# Fitting a minibinder to a DUF177 domain-containing protein

A surface that mixes oily side chains, acidic groups and exposed backbone makes competing demands on a binder. The nonpolar parts favor being covered, while any polar group that loses its water needs a new partner. The site on this DUF177 domain-containing protein posed that problem, with a partly hydrophobic helix near a glutamate-rich loop.

The target sequence: MTQDMTHEYTAVYKNDPFTVKFDVDKLKNGTYKIEGEVAPELWREACKQIKVAEGGRCSVDTVLKKAGGMLKFSGQITTTMMRECVRTLETFELTETYHFTEEVSLFDMEESEFMEVLQGQTLNMKDYFIQQIILYMTPYPIHPATLSAKEGEFDIKDGQEKRIQKEKEEKNPFSVLKGLKS

The starting minibinder, 69 residues long: MKAYNIFYLSSNGSLIVFVSVRDPEVSKEELKDIAREVVEELKGEDPSIKSKKIKSRNFAKNRIKIRLR

Here is the predicted structure of the unmutated complex.
Amino acid sequence: MTQDMTHEYTAVYKNDPFTVKFDVDKLKNGTYKIEGEVAPELWREACKQIKVAEGGRCSVDTVLKKAGGMLKFSGQITTTMMRECVRTLETFELTETYHFTEEVSLFDMEESEFMEVLQGQTLNMKDYFIQQIILYMTPYPIHPATLSAKEGEFDIKDGQEKRIQKEKEEKNPFSVLKGLKS
Amino acid sequence: MKAYNIFYLSSNGSLIVFVSVRDPEVSKEELKDIAREVVEELKGEDPSIKSKKIKSRNFAKNRIKIRLR
């Protein structure tokens, strides 16, 4: 016998999660489901923002709860991205699922280790989801087939790390080459 | 000091910086130290940038998010 827990959502957003925006002043207290697959064009744009090769897909399955002057975000995001292996420089497809819970205050107060304060009046879910993706995505991906190759047999990681760091400096005006020591 | 890289994101008037450290075993304390160094250098380039407390919920294993403005 399967027992389903009934969830009563104030609203369910099933179209494109990257198009969801809230005017916080108008948002009623409640629980909002934000789910679906990101449209290919919007995901292509996000991949450019994230600095990964275009391709793949992104799906969202999250809940936003508003209560007591607080927003609570929880759920998961699944991405398939075309990543570049740091050892071989070959492009491969990587699927990852990110789980998160975060609370954000709606009141002007000093931010703390435990709470972020919403900046402005508009909550742009695309911007939030992209930040979560960037935060949790594997920063130095290695192709699984390469992982079965002999660990320690060649030093390709140093070469790939130097190349990756240099590319980011050249493409991002705020990038600074730090931590690479002779 | 461990090798790291910096990723910038401009979003709705905010400047957000992600610092990723190559060593997957980097400690939270060391990651925070590296992040503070990054922030101090960015403040030298743009005095309007103010230091923020480093949030624990802004961590993945070897990456940290910092919202600068």
């Amino acid at each position: 016998m399967t027992q389903d827990m009934t969830h009563e959502y104030t609203a369910v957003y099933k179209n494109d999660p990257f198009t969801v925006k809230f005017d916080v002043d108008k948002l009623k207290n409640g629980t909002y489901k934000i789910e679906g697959e990101v449209a290919p064009e919007l995901w292509r744009e996000a991949c450019k923002q994230i600095k990964v090769a275009e391709g793949g897909r992104c799906s969202v399955d999250t809940v936003l709860k508003k209560a007591g002057g607080m927003l609570k975000f929880s759920g998961q995001i699944t991405t398939t991205m075309m990543r570049e292996c740091v050892r071989t420089l070959e492009t491969f497809e990587l699927t990852e699922t990110y789980h998160f819970t975060e609370e954000v205050s709606l009141f002007d107060m000093e931010e703390s280790e435990f709470m972020e304060v919403l900046q402005g009046q508009t909550l742009n879910m695309k911007d939030y989801f992209i930040q979560q993706i960037i935060l949790y995505m594997t920063p130095y991906p290695i192709h699984p087939a390469t992982l079965s190759a002999k660990e320690g047999e060649f030093d390709i990681k140093d070469g790939q790390e130097k190349r990756i760091q240099k590319e980011k400096e050249e493409k991002n005006p705020f990038s600074v080459l730090k931590g690479l020591k002779s | 000091m461990k090798a790291y890289n910096i990723f910038y994101l401009s979003s709705n008037g905010s400047l957000i910086v992600f610092v990723s450290v190559r060593d997957p075993e980097v400690s939270k304390e060391e990651l925070k130290d590296i992040a503070r160094e990054v922030v101090e250098e960015l403040k030298g380039e743009d005095p309007s940038i103010k230091s923020k407390k480093i949030k624990s919920r802004n961590f993945a294993k070897n990456r940290i998010k910092i919202r600068l403005r």

All the structures and outcomes described here were predicted by computer, and none was measured in an experiment. Each design was made from the current lead, initially the starting minibinder, and compared with it.

## Around the end of the target helix

Lys2Arg/Arg63Tyr/Lys65Ala was predicted to bind far worse. The variant could not be placed reliably on the target. Binder Arg63 had hydrogen-bonded to the backbone of target Ile134 and Met137, while binder Lys65 had formed a salt bridge with target Glu116 and a hydrogen bond with Gln131. Losing these fourth-strand donors probably mattered more than changing Lys2, which had no stable partner, although their effects were not separated.

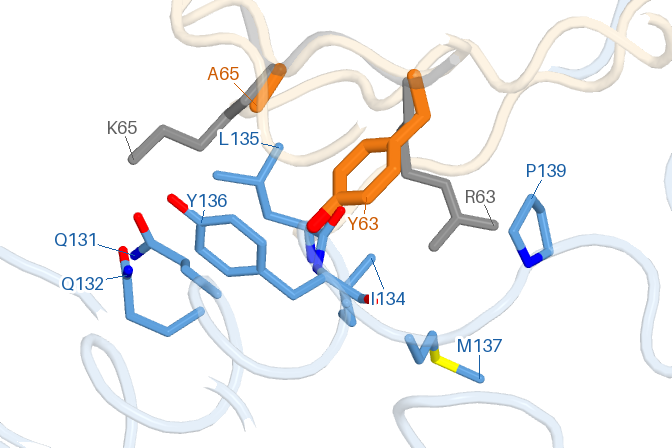
Arg63Tyr/Lys65Ala overlaid on the earlier pose near target Gln131, Ile134 and Met137, with old side chains in gray, new ones in orange and target residues in blue. Throughout, dashed lines are the polar contacts of just the one model drawn; the description keeps to bonds found in a majority of the models.

Arg22Trp, combined with Tyr8Ile/Phe59Trp, also made predicted binding far worse, leaving no convincing arrangement of the complex. The binder's loop residue Arg22 had rested against target Tyr140, Lys157 and Glu161, whereas the other two positions had made little contact. The bulky tryptophans may have been hard to accommodate.

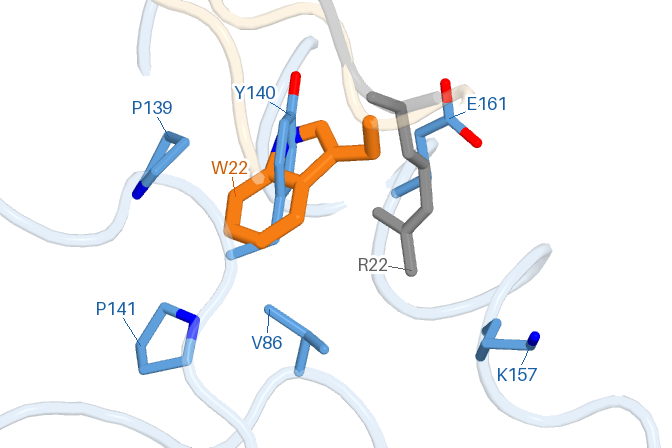
Arg22Trp overlaid on the earlier pose, beside target Tyr140, Lys157 and Glu161.

Phe59Tyr left predicted binding about the same and was not kept. On the binder's third strand, phenylalanine had grazed target Leu135 and Tyr136. Tyrosine, in a shifted pose, grazed Glu113 and Leu135, so the added hydroxyl apparently had little to offer.

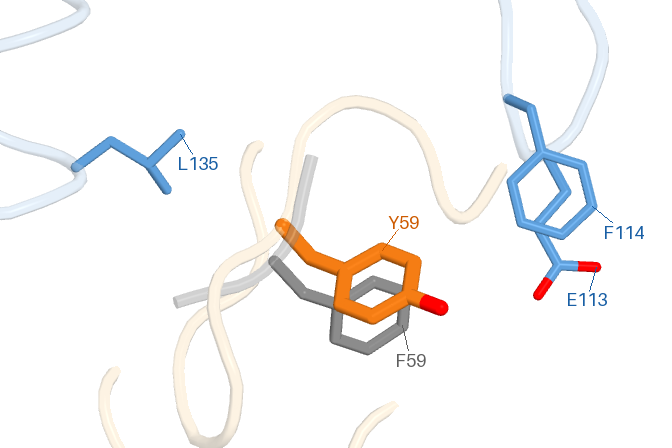
Phe59Tyr with target Glu113, Phe114 and Leu135.

Next door, Ala60Pro was predicted to bind far better and became the current lead. Proline lay against target Tyr136 just as alanine had, but the binder settled differently. Its Asn5 gained a hydrogen bond to the backbone of target Pro139, its Ile54 met target Glu111, and its Lys55 paired backbone to backbone with target Glu113, which lost a salt bridge to binder Lys32. Proline's ring restricts the backbone, and it may have favored a strand shape that fitted this surface.

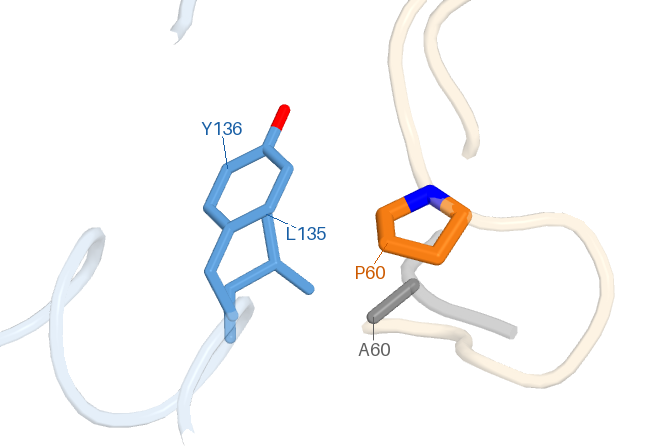
Ala60Pro beside target Leu135 and Tyr136.

## The acidic loop and the periphery

With Ile6Phe/Leu42Tyr/Lys52His, predicted binding was far worse, and no dependable pose emerged. Binder Lys52 had lain against target Glu111, an acidic neighbor less suited to a mostly neutral histidine. Binder Ile6 and Leu42 had no lasting target contacts, so enlarging them may instead have disturbed the minibinder's own fold.

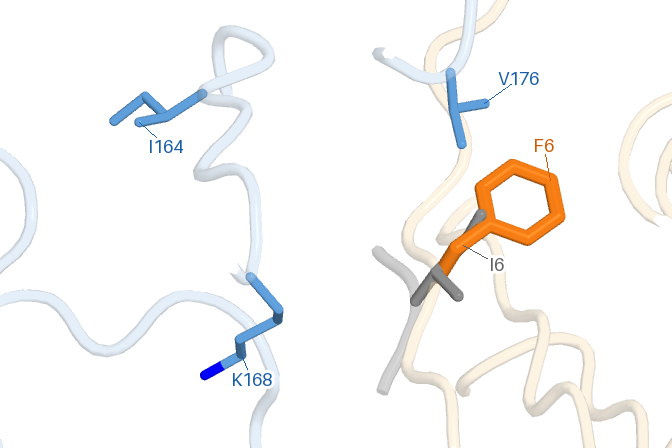
Ile6Phe with target Ile164, Lys168 and Val176.

Glu45Gly/Phe59Asn/Lys65Ile was likewise predicted to bind far worse, and its placement was uncertain. In the lead, binder Glu45 touched target Phe174, binder Phe59 covered target Glu102 and Leu135, and binder Lys65 linked target Glu116 and Gln131. Removing an aromatic ring, removing a positive charge or putting a flexible glycine in the binder's helix could each have contributed.

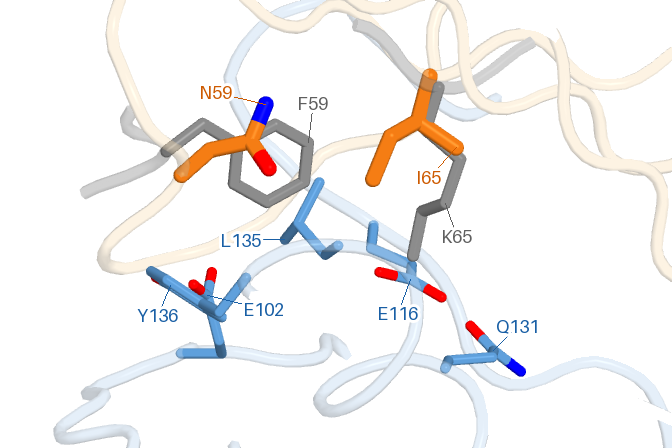
Phe59Asn/Lys65Ile overlaid on the earlier pose, near target Glu102, Glu116, Gln131 and Leu135.

Arg67Ala gave worse predicted binding. From the binder's fourth strand, arginine had formed salt bridges with target Glu111 and Glu116 and leaned on Gln119, whereas alanine only brushed Glu111. Other contacts changed too, but the simplest reading was that this acidic loop favored a long, positively charged partner.

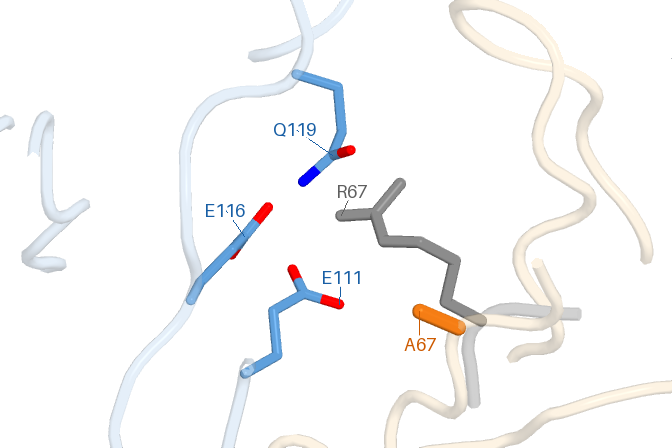
Arg67Ala with target Glu111, Glu116 and Gln119.

## The binder's first strands and helix

Asn5Gln was predicted to bind far worse. On the binder's first strand, asparagine had hydrogen-bonded to the backbone of target Pro139 and nestled against Tyr140; with glutamine, there was no trustworthy pose. Both residues carry an amide, which suggested that the extra methylene put that group in an unsuitable place.

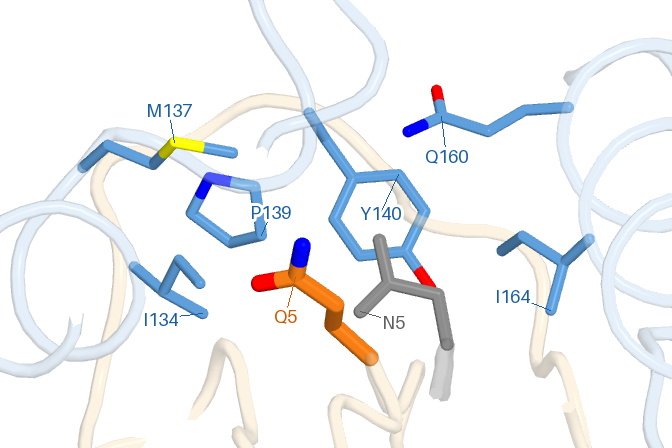
Asn5Gln overlaid on the earlier pose, near target Pro139 and Tyr140.

Shortening a side chain with Glu41Asp made no appreciable difference to predicted binding, and the lead stayed. Neither acid held a persistent target contact from this spot on the binder's helix. Elsewhere, binder Leu9 lost touch with target Ile134 at no evident cost.

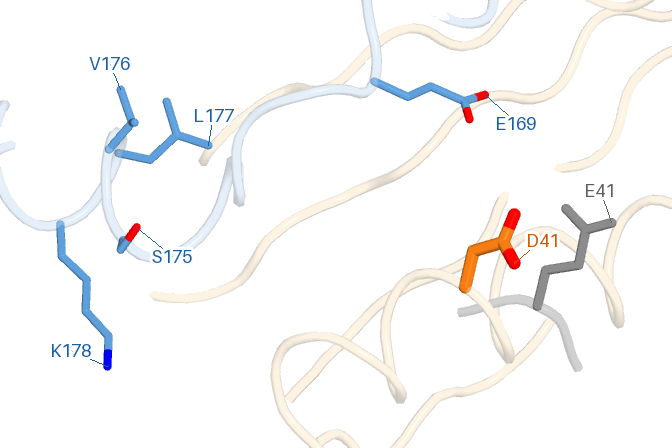
Glu41Asp with target Glu169, Leu177 and Lys178.

For Ile16His, the prediction was far worse binding. Both side chains reached from the binder's second strand to target Gln131, but the pose moved, breaking the salt bridge from binder Arg67 to target Glu116 and the hydrogen bond from binder Asn12 to the target's Gln119 backbone. A flat, polar ring may have seated the sheet less well than a branched hydrocarbon.

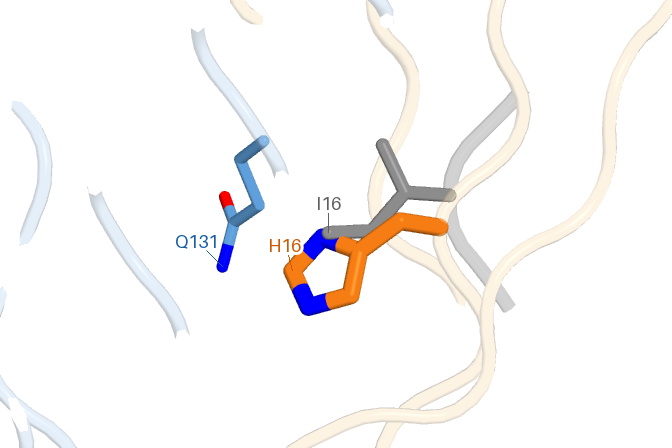
Ile16His beside target Gln131.

Asn5Gln/Phe7Leu/Lys53Glu was also predicted to bind far worse, with no well-defined complex. Binder Phe7 had covered the target's hydrophobic Ile134 and Met137, and binder Lys53 had paired with target Glu113, which a glutamate should repel. Asn5Gln had already been very damaging alone, however, so the cost of its companions remained unknown.

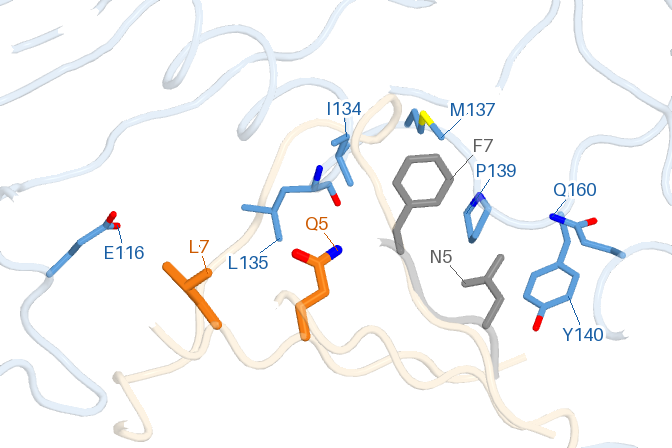
Asn5Gln/Phe7Leu overlaid on the earlier pose, near target Ile134, Met137, Pro139 and Tyr140.

## Along the target helix

Pro60Trp made predicted binding far worse. Where proline had touched only target Tyr136, tryptophan spread from Tyr136 to Pro139 and hydrogen-bonded to the backbone there. But the binder shifted and, despite gains elsewhere, its Asn5 and Ser20 lost their contacts with target Pro139. The large ring seemingly won its local contacts at the expense of the overall fit.

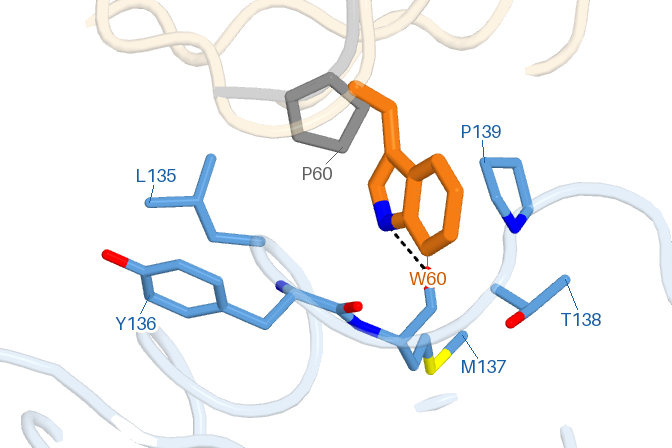
Pro60Trp with target Leu135 through Pro139, the old binder overlaid on the new pose.

Met1Ser/Ser11Gln/Asn58Ile was predicted to bind better and took over as the current lead. On the binder's first strand, Ser11 had scarcely reached the target helix. The longer glutamine hydrogen-bonded to target Gln131 and the backbone of Asp127. In the adjusted pose, binder Asn12 also bonded to Asp127, and binder Arg57 formed a salt bridge with target Glu102. Binder position 1 remained disengaged, while position 58 gave up its contacts with target Thr101 and Tyr136. Gln11 was thus a plausible source of the gain, though it was never tested alone.

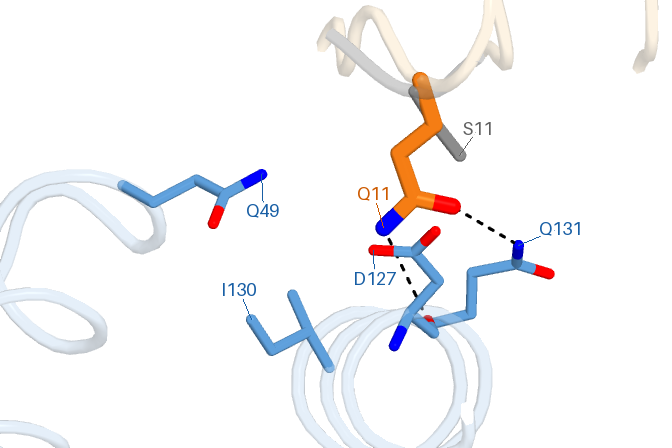
Ser11Gln with target Gln49, Asp127, Ile130 and Gln131.

## Basic side chains near the acidic loop

Lys32Arg was predicted to bind about as well as the new lead and was not carried forward. Neither side chain engaged the target consistently from the binder's helix. The pose shifted, and binder Arg57 and Phe59 let go of target Glu102, suggesting that those contacts were dispensable.

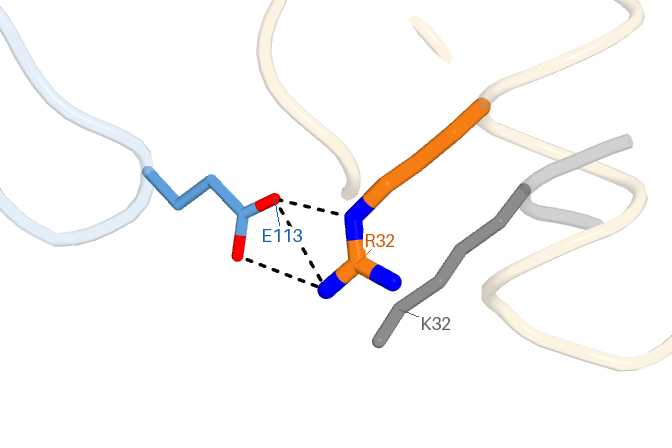
Lys32Arg with target Glu113.

Predicted binding became worse with Lys28Arg/Lys55Asn/Phe59Tyr. Binder Lys55 had hydrogen-bonded to the backbone of target Glu111 and touched Ser112, while the shorter asparagine merely rested against Glu111. Binder Tyr59 preserved the contacts with target Glu102 and Leu135, and binder Arg28 found no regular partner. The lost hydrogen bond offered one explanation, but the other substitutions could not be cleared.

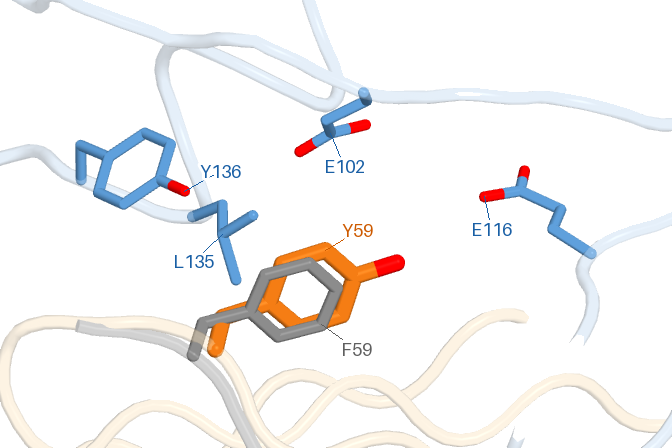
Phe59Tyr with target Glu102, Glu116, Leu135 and Tyr136.

Lys55Arg/Phe59Asn/Arg63Phe was predicted to bind far worse. Binder Arg63 had hydrogen-bonded to the target backbone from Leu135 to Met137, where the helix ends. Phenylalanine, with no side-chain donor, simply lay against Ile134 and Leu135. Binder Asn59 lost contact, and the shifted pose broke the bonds from binder Gln11 and Asn12 to target Asp127. A new salt bridge from binder Arg55 to target Glu116 evidently did not compensate.

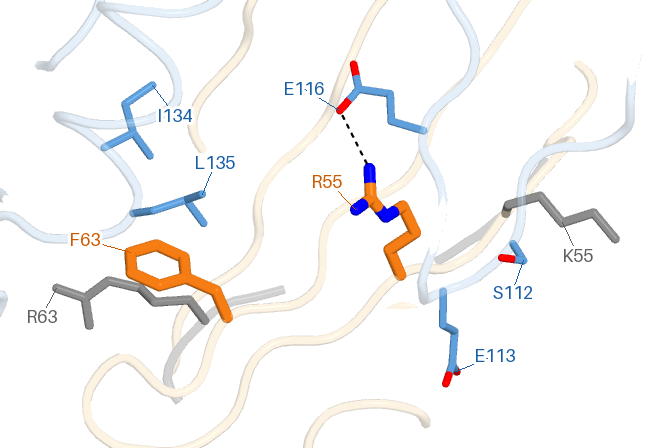
Lys55Arg/Arg63Phe near target Glu116, Ile134 and Leu135, the old binder overlaid on the new pose.

On its own, Lys28Arg was predicted to bind worse. Lysine had made no sustained contact from the binder's helix, whereas arginine formed a salt bridge with target Glu113 in a shifted pose. The contacts did not explain the decline, but the result suggested that Arg28 could also have hurt the earlier triple substitution.

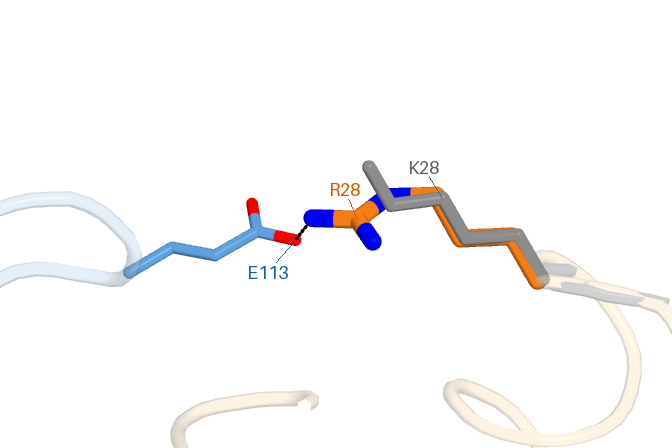
Lys28Arg beside target Glu113, the old binder overlaid on the new pose.

## The interface as a whole

The best design carried Met1Ser/Ser11Gln/Asn58Ile/Ala60Pro and was predicted to bind far better than the starting minibinder, with a confidently modelled interface.

Its sequence: SKAYNIFYLSQNGSLIVFVSVRDPEVSKEELKDIAREVVEELKGEDPSIKSKKIKSRIFPKNRIKIRLR

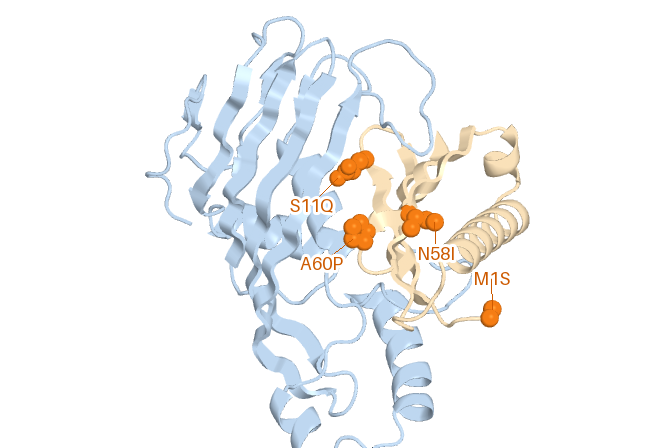
The final complex, with the target in pale blue, the binder in pale orange and the side chains that differ from the start as orange spheres.

The predictions favored a nonpolar sheet face, with binder Phe7, Leu9, Ile16, Phe18 and Phe59 covering the target helix around Gln131, Ile134 and Leu135. Around it, they favored polar groups of suitable reach: the binder's short Asn5 beside target Tyr140, probably its longer Gln11 near target Asp127, and probably its Arg63 donating hydrogen bonds at the helix end. Long, positive side chains at binder positions 65 and 67 complemented target Glu116, with the cleaner evidence for Arg67. At binder position 60, compact, rigid proline gave the clearest gain.

The predictions argued against glutamine at binder position 5, histidine at 16, arginine at 28, tryptophan at 60 and alanine at 67. Arg28 and Trp60 both added contacts while weakening predicted binding, so a new contact was best judged by how the whole interface responded.